Biochemist: The target is cytochrome c oxidase assembly factor 1 homolog, from Scleractinia: MYRVPRSQLLNTMFKANFLKKAAISGAVLSIAGAAFFHHKIQANIASQHYYKASVQLLRDHQLASNTLGEPLRFTYMNLSRKDIMINRDIAQVVIPVRGSKAKGNLYSFATRTEDNQWLLERVELDVNQGQQRIKIWPEN

The starting design is an 84-residue minibinder: SEENRRMLRPARRILGALRANLRFNKRVLASLERELRAAEARGPAAAKEIRRAKREIRIERSAIRGLKRIIALTIQWINTVENM

Predicted structure:
């Protein structure tokens, strides 16, 4: 009477469990790595003067802040948008914002001066996908 | 720009690795689904095996959803850089 070797059964079961763990671990590490890289890009843009100034102008704008409803939360940009452009001379960004009452997109356009400083040219808020458009900067 | 073009090669490598991981996880999911059906065919005596297989399938499906989301983001990032 022949028995199937227990070592062969254990090796098969070990390989199956190892493959399951490897698949999950590989997925987690790959996702974390890509997410970290994406976060670094977002953080770099969010550190720029044109970004910070635009956010502050929105926070200080009574009508726009009340329309969105405080508190305001700014989320990661959709970097695939064709209307986002950043180079040496201009910065055109779209900053998603959520309030307690509504959501919006903060459109910011800036140019670099001869002094190598950013100058905000235009800041506008689009509320609820075009339902309302509010000019934040420059003021009338 | 030159700097943006330098980022394209690493980004495409990341996308390749993500796609390979997605294919691998789909194979593991298919194997788990076969295990569940076999355990269900054995009936109530295999209740512990059924619960374990269902738990593992949930984890795999969650990993696959996460991989699909990050792949879509990576594709969009590459498209953005190429258009600059």

Where do they meet?

Structural biologist: The binder's two helices lie along a helical stretch of the target, roughly L19 to I41, where small alanines and glycines sit among larger hydrophobic residues. The second helix also reaches a target loop at L79 and S80. All structures and effects on binding here are computed predictions, not measurements. Each variant is compared with the best design so far, the template.

Biochemist: True or false: F24Y is predicted to cost the binder some binding.

Structural biologist: True, predicted binding is weaker. F24, on binder helix 1, rests against the target's L19, A22 and A23. The tyrosine variant cannot be placed reliably, so I can only infer that its hydroxyl suits this nonpolar patch poorly.

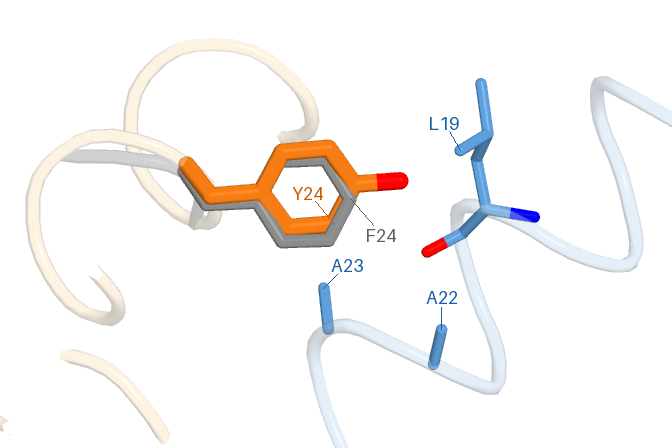
F24Y laid onto the template's pose, with the old side chain gray, the new one orange, and target L19, A22 and A23 blue. Throughout, dashed lines are the polar contacts of just the one model drawn; the description keeps to bonds found in a majority of the models.

Biochemist: Does F24L bind more tightly than the template in the predictions?

Structural biologist: No, predicted binding is essentially unchanged. Leucine keeps target A23 but gives up L19 and A22, and binder E35 loses its salt bridge to target K20. A smaller hydrophobic side chain apparently suffices, though the template keeps F24.

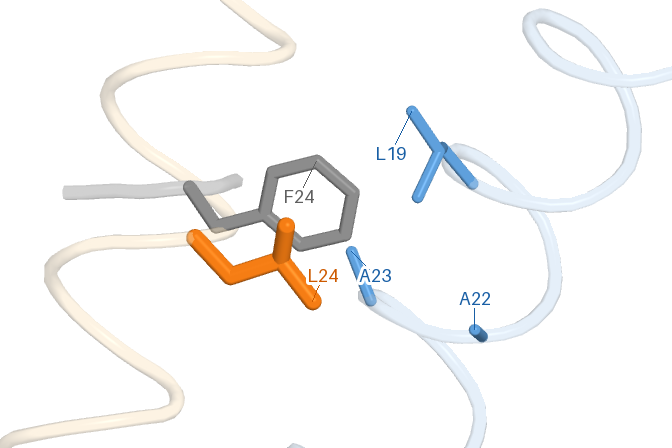
F24L beside target L19, A22 and A23.

Biochemist: Would N21F be expected to bind less well?

Structural biologist: Yes, weaker binding is predicted. N21, on binder helix 1, lies against target G26 and hydrogen-bonds to S30. No dependable pose emerges with phenylalanine, which may be too bulky and nonpolar for such a close approach to the target's backbone.

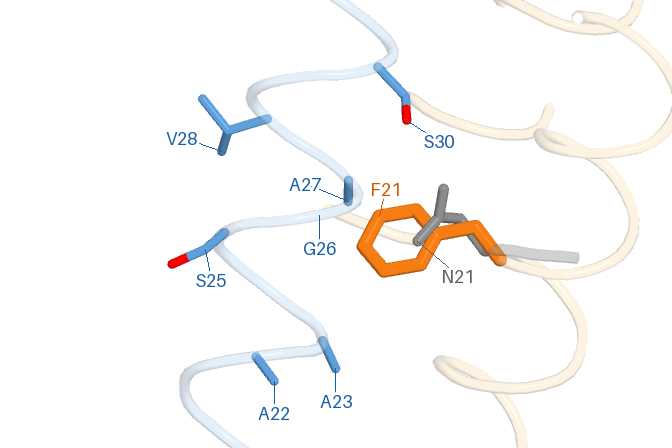
N21F laid onto the template's pose, near target G26, A27 and S30.

Biochemist: I'm curious whether I59M leaves the target more firmly bound in the model.

Structural biologist: No, it is modelled as bound just as firmly. Isoleucine and methionine both touch target I24 from binder helix 2, so one greasy side chain seems to stand in for the other. I59 stays.

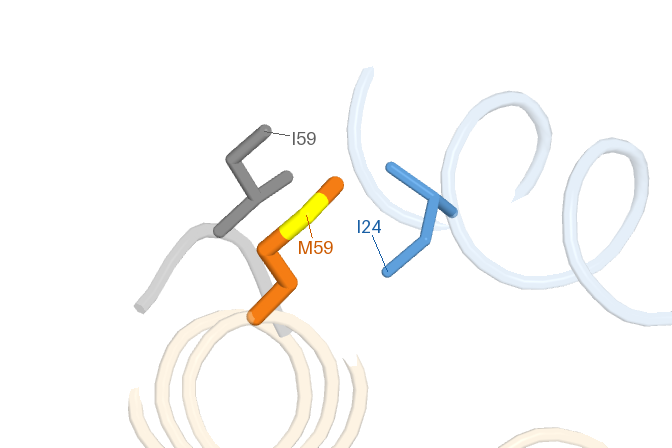
I59M beside target I24.

Biochemist: True or false: L67R would lower predicted binding.

Structural biologist: True, computed binding drops. L67, on binder helix 2, sits against target A27 and I31. The arginine variant's placement is uncertain, but a long, charged side chain would plausibly fit badly on that hydrophobic surface, with nothing to offset the cost of shedding water.

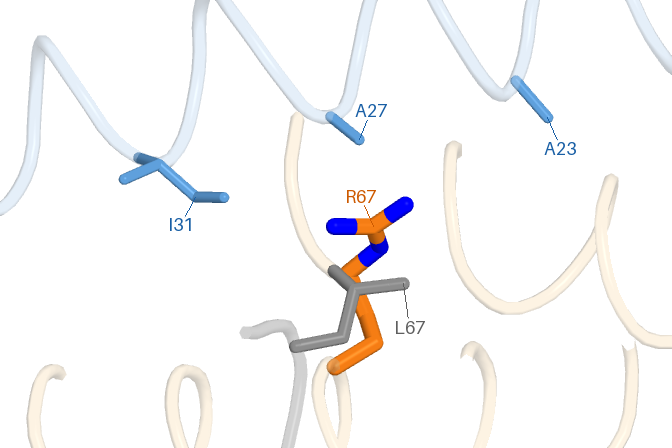
L67R with target A23, A27 and I31.

Biochemist: Is E60F predicted to bind more tightly than the template?

Structural biologist: Yes, predicted binding is far tighter. On binder helix 2, glutamate touches only target I24, while phenylalanine spreads across K20, A23 and I24. The likely benefit is replacing a charge beside nonpolar groups with a ring that can cover them, including the lysine's hydrocarbon stem.

Elsewhere, binder A11, I14 and L18 gain contacts with target F37, G33 and I31, respectively. Binder L32 and E35 let go of target K20, and binder W77 of target I41. E60F joins the template.

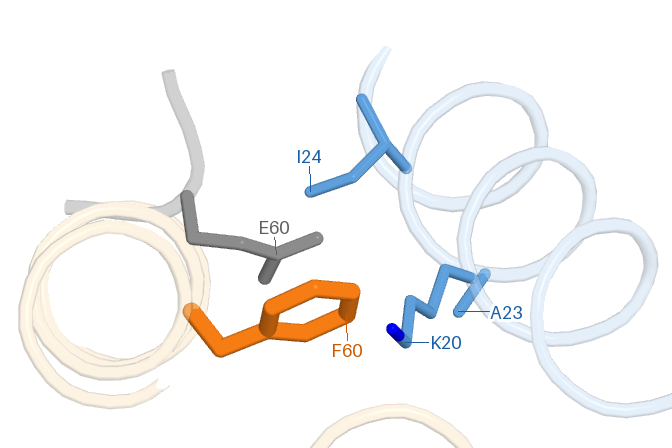
E60F with target K20, A23 and I24.

Biochemist: Is L67F expected to bind less well than this template?

Structural biologist: Yes, much weaker binding is expected. Phenylalanine keeps target A27 but loses I31, while binder N21 loses a hydrogen bond to target G26, and binder N25 and I59 lose packing. The rigid ring may hold the helices apart. Taken with the arginine result, this suggests that shape matters here as well as hydrophobicity.

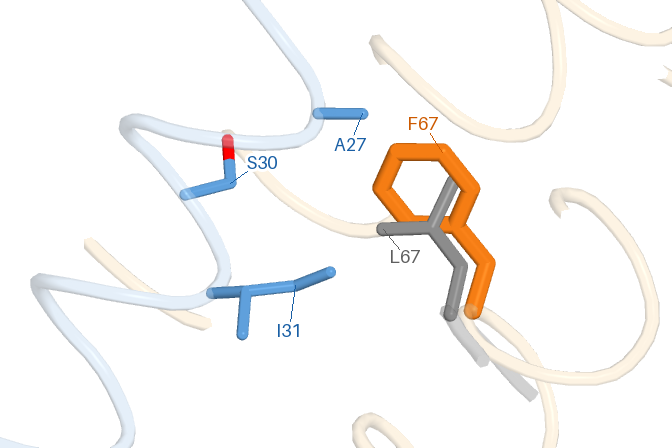
L67F with target A27, S30 and I31.

Biochemist: I wonder whether N83F gives a firmer predicted hold.

Structural biologist: No, the predicted hold is less firm. N83, at the end of binder helix 2, only grazes target I86. With phenylalanine, its backbone hydrogen-bonds to that of target N87, but binder T80 stops packing against target L79. The ring finds no steady packing of its own, which may leave that loss unpaid.

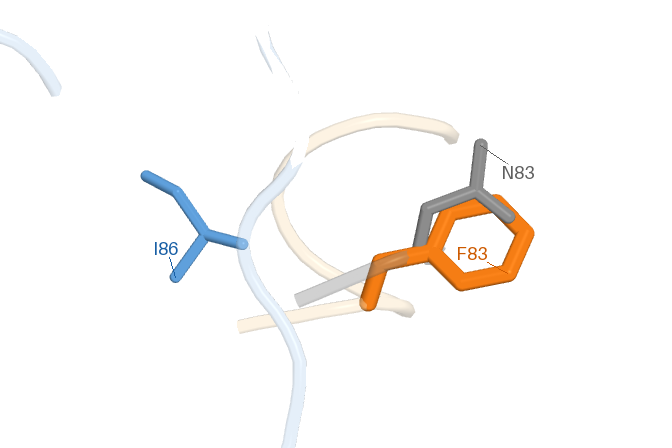
N83F beside target I86.

Biochemist: True or false: I14W would cost some binding in the model.

Structural biologist: True, modelled binding falls sharply. I14, on binder helix 1, covers target G33 and A34. Tryptophan keeps those and adds packing and a hydrogen bond at target S30. However, binder M7 and L18 lose target I41 and I31, and binder N21 loses its hydrogen bond to target G26. The large ring seems to gain local contact at its neighbours' expense.

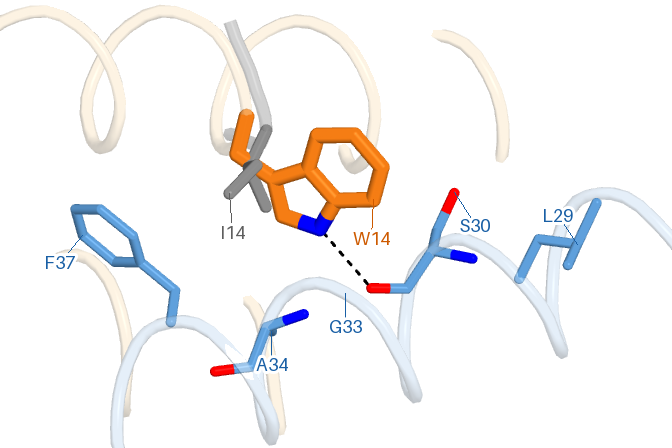
I14W with target S30, G33, A34 and F37.

Biochemist: Does A63L bind more tightly, as computed?

Structural biologist: Yes, computed binding is tighter. Alanine, on binder helix 2, scarcely reaches target I24, whereas leucine settles against I24 and A27, probably filling a gap. Binder W77 regains target I41 and binder V81 meets target F37, although binder M7, I59 and T80 give up contacts. The template now carries E60F+A63L.

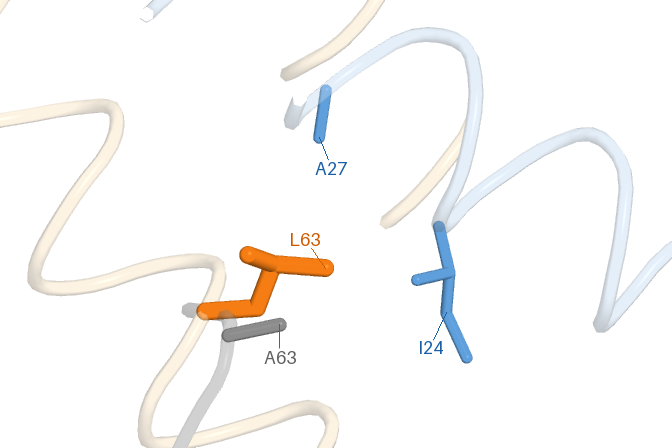
A63L with target I24 and A27.

Biochemist: Would weaker binding be expected from I14K?

Structural biologist: Yes, far weaker binding is predicted. Lysine touches target G33 but no longer A34, and binder L18 and N21 lose packing, despite gains at binder F60 and I70. This flat patch offers a charge no partner. Alongside tryptophan, the result suggests a preference for a medium-sized hydrophobic side chain.

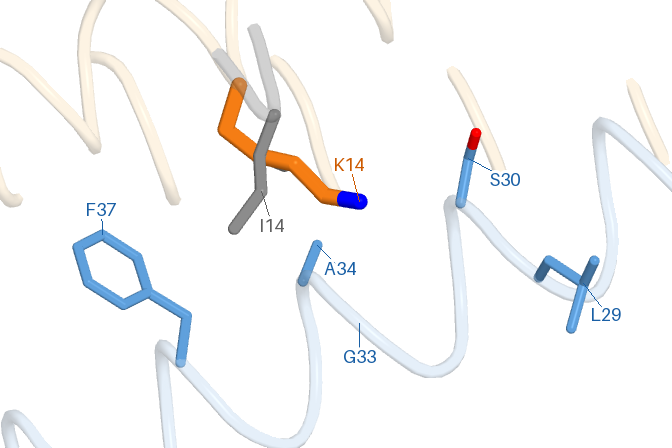
I14K with target S30, G33, A34 and F37.

Biochemist: I'm curious whether M84N is predicted to hold the target more firmly.

Structural biologist: No, much less firmly, by prediction. M84, the binder's last residue, nestles against target I45 and I86. Asparagine keeps I86, touches target Q48 and hydrogen-bonds to target N44 and Y50, but leaves I45. Binder N21 also loses its bond to target S30, and binder I70 its contact with target I31. The new hydrogen bonds must compete with water and presumably cannot replace the hydrophobic packing.

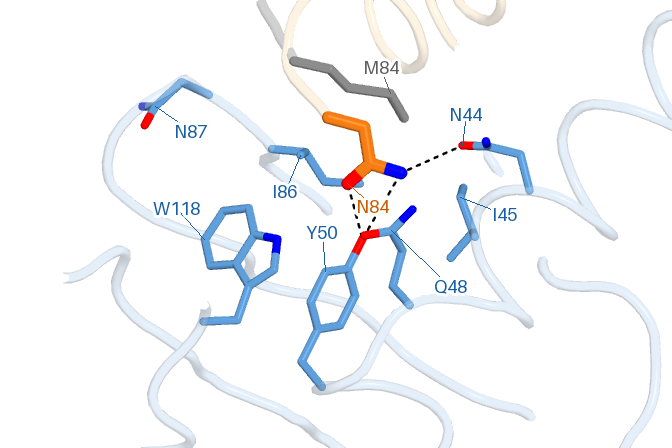
M84N with target N44, I45, Q48, Y50 and I86.

Biochemist: True or false: L73K is expected to cost binding.

Structural biologist: False; binding is expected to hold about level. L73, on binder helix 2, merely brushes target S80, and lysine makes no lasting target contact, so its charge can probably stay in water. Binder M84 gains a backbone hydrogen bond with target I86, but the template keeps L73.

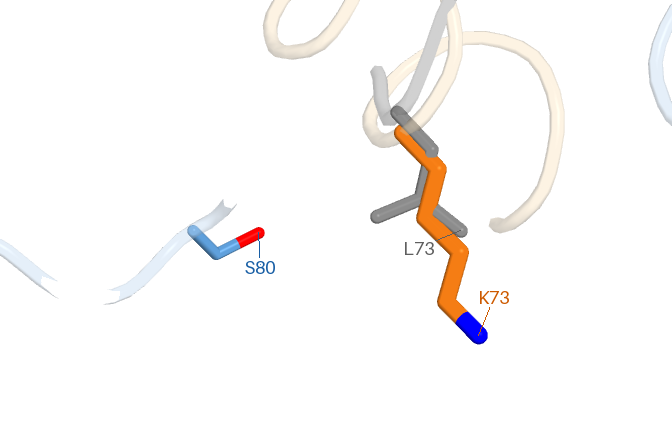
L73K near target S80.

Biochemist: Is L73S modelled to bind more tightly than the template?

Structural biologist: No, modelled binding is far weaker. Serine only skims target H38 and S80. Around target F37, binder A11 and I78 lose contact while P10 and I14 gain it, and binder Q76 loses its hydrogen bond to target S80. These shifts don't clearly explain so large a drop. Leucine and lysine both favor helices more than serine does, so this position may support the binder's own shape.

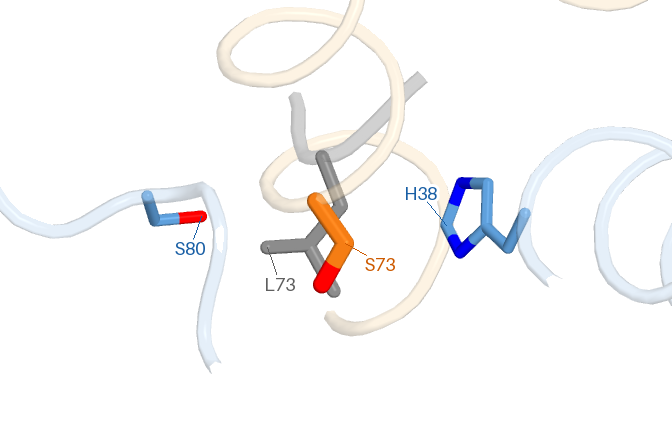
L73S near target H38 and S80.

Biochemist: Would Q76T be expected to bind less well?

Structural biologist: No, better binding is expected. Glutamine, on binder helix 2, hydrogen-bonds to target S80; threonine packs against it instead, with no other contact changes. Perhaps a short, branched side chain gives up less freedom on binding than a long, flexible one. Q76T is carried forward.

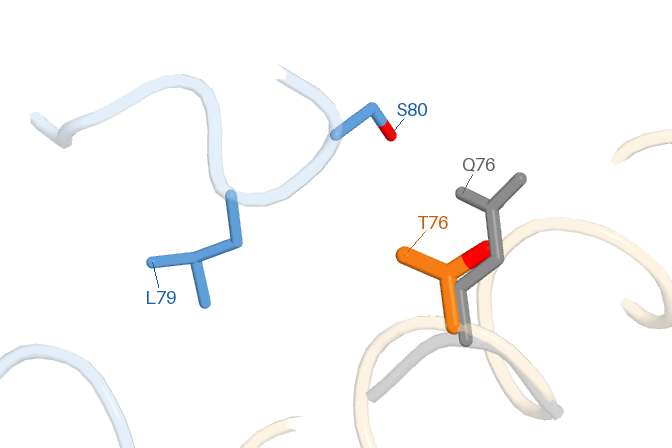
Q76T with target L79 and S80.

Biochemist: I wonder whether N21H leaves the target more firmly bound in the predictions.

Structural biologist: No, the predicted hold is about the same. Histidine keeps asparagine's packing against target G26 and A27 but loses the hydrogen bonds to G26 and S30. Those bonds therefore look dispensable, and phenylalanine's trouble here more likely reflects its size or lack of polarity. N21 stays.

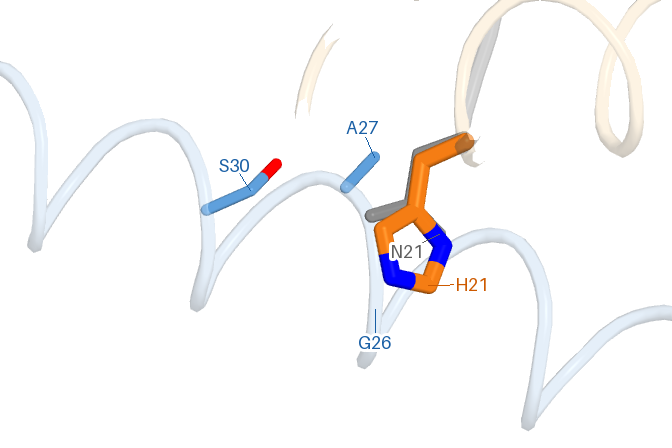
N21H with target G26, A27 and S30.

Biochemist: Which design comes out best overall?

Structural biologist: The one carrying E60F+A63L+Q76T, which has a confidently modelled interface and is predicted to bind far better than the start: SEENRRMLRPARRILGALRANLRFNKRVLASLERELRAAEARGPAAAKEIRRAKREIRIFRSLIRGLKRIIALTITWINTVENM

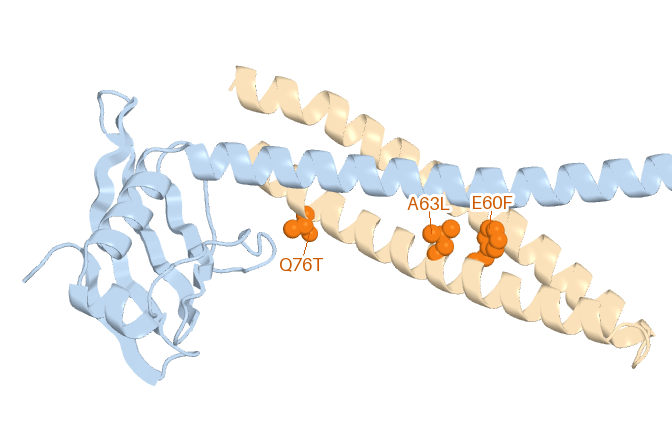
The whole final complex, with the target pale blue, the binder pale orange, and side chains that differ from the start as orange spheres.

Biochemist: So what does this target want from a binder?

Structural biologist: The predictions favor a well-fitted hydrophobic strip along the target's helix. On binder helix 2, that means an aromatic ring at 60 over target K20 and I24, and leucines at 63 and 67 spanning target I24, A27 and I31. Binder W77, I78 and V81 gather around target F37, though no variant tests them.

On binder helix 1, they favor isoleucine at 14, a modest polar residue such as asparagine or histidine at 21, and phenylalanine or leucine at 24. Near the target's loops, they prefer threonine at binder position 76 and methionine at 84, with a helix-friendly leucine or lysine at 73.

They argue against the charges tried at binder positions 14, 60 and 67, bulky rings at 14, 21, 67 and 83, tyrosine at 24, serine at 73 and asparagine at 84. Added bulk appears to help where there is nonpolar surface left to cover, and extra hydrogen bonds seem a poor trade when the surrounding packing suffers.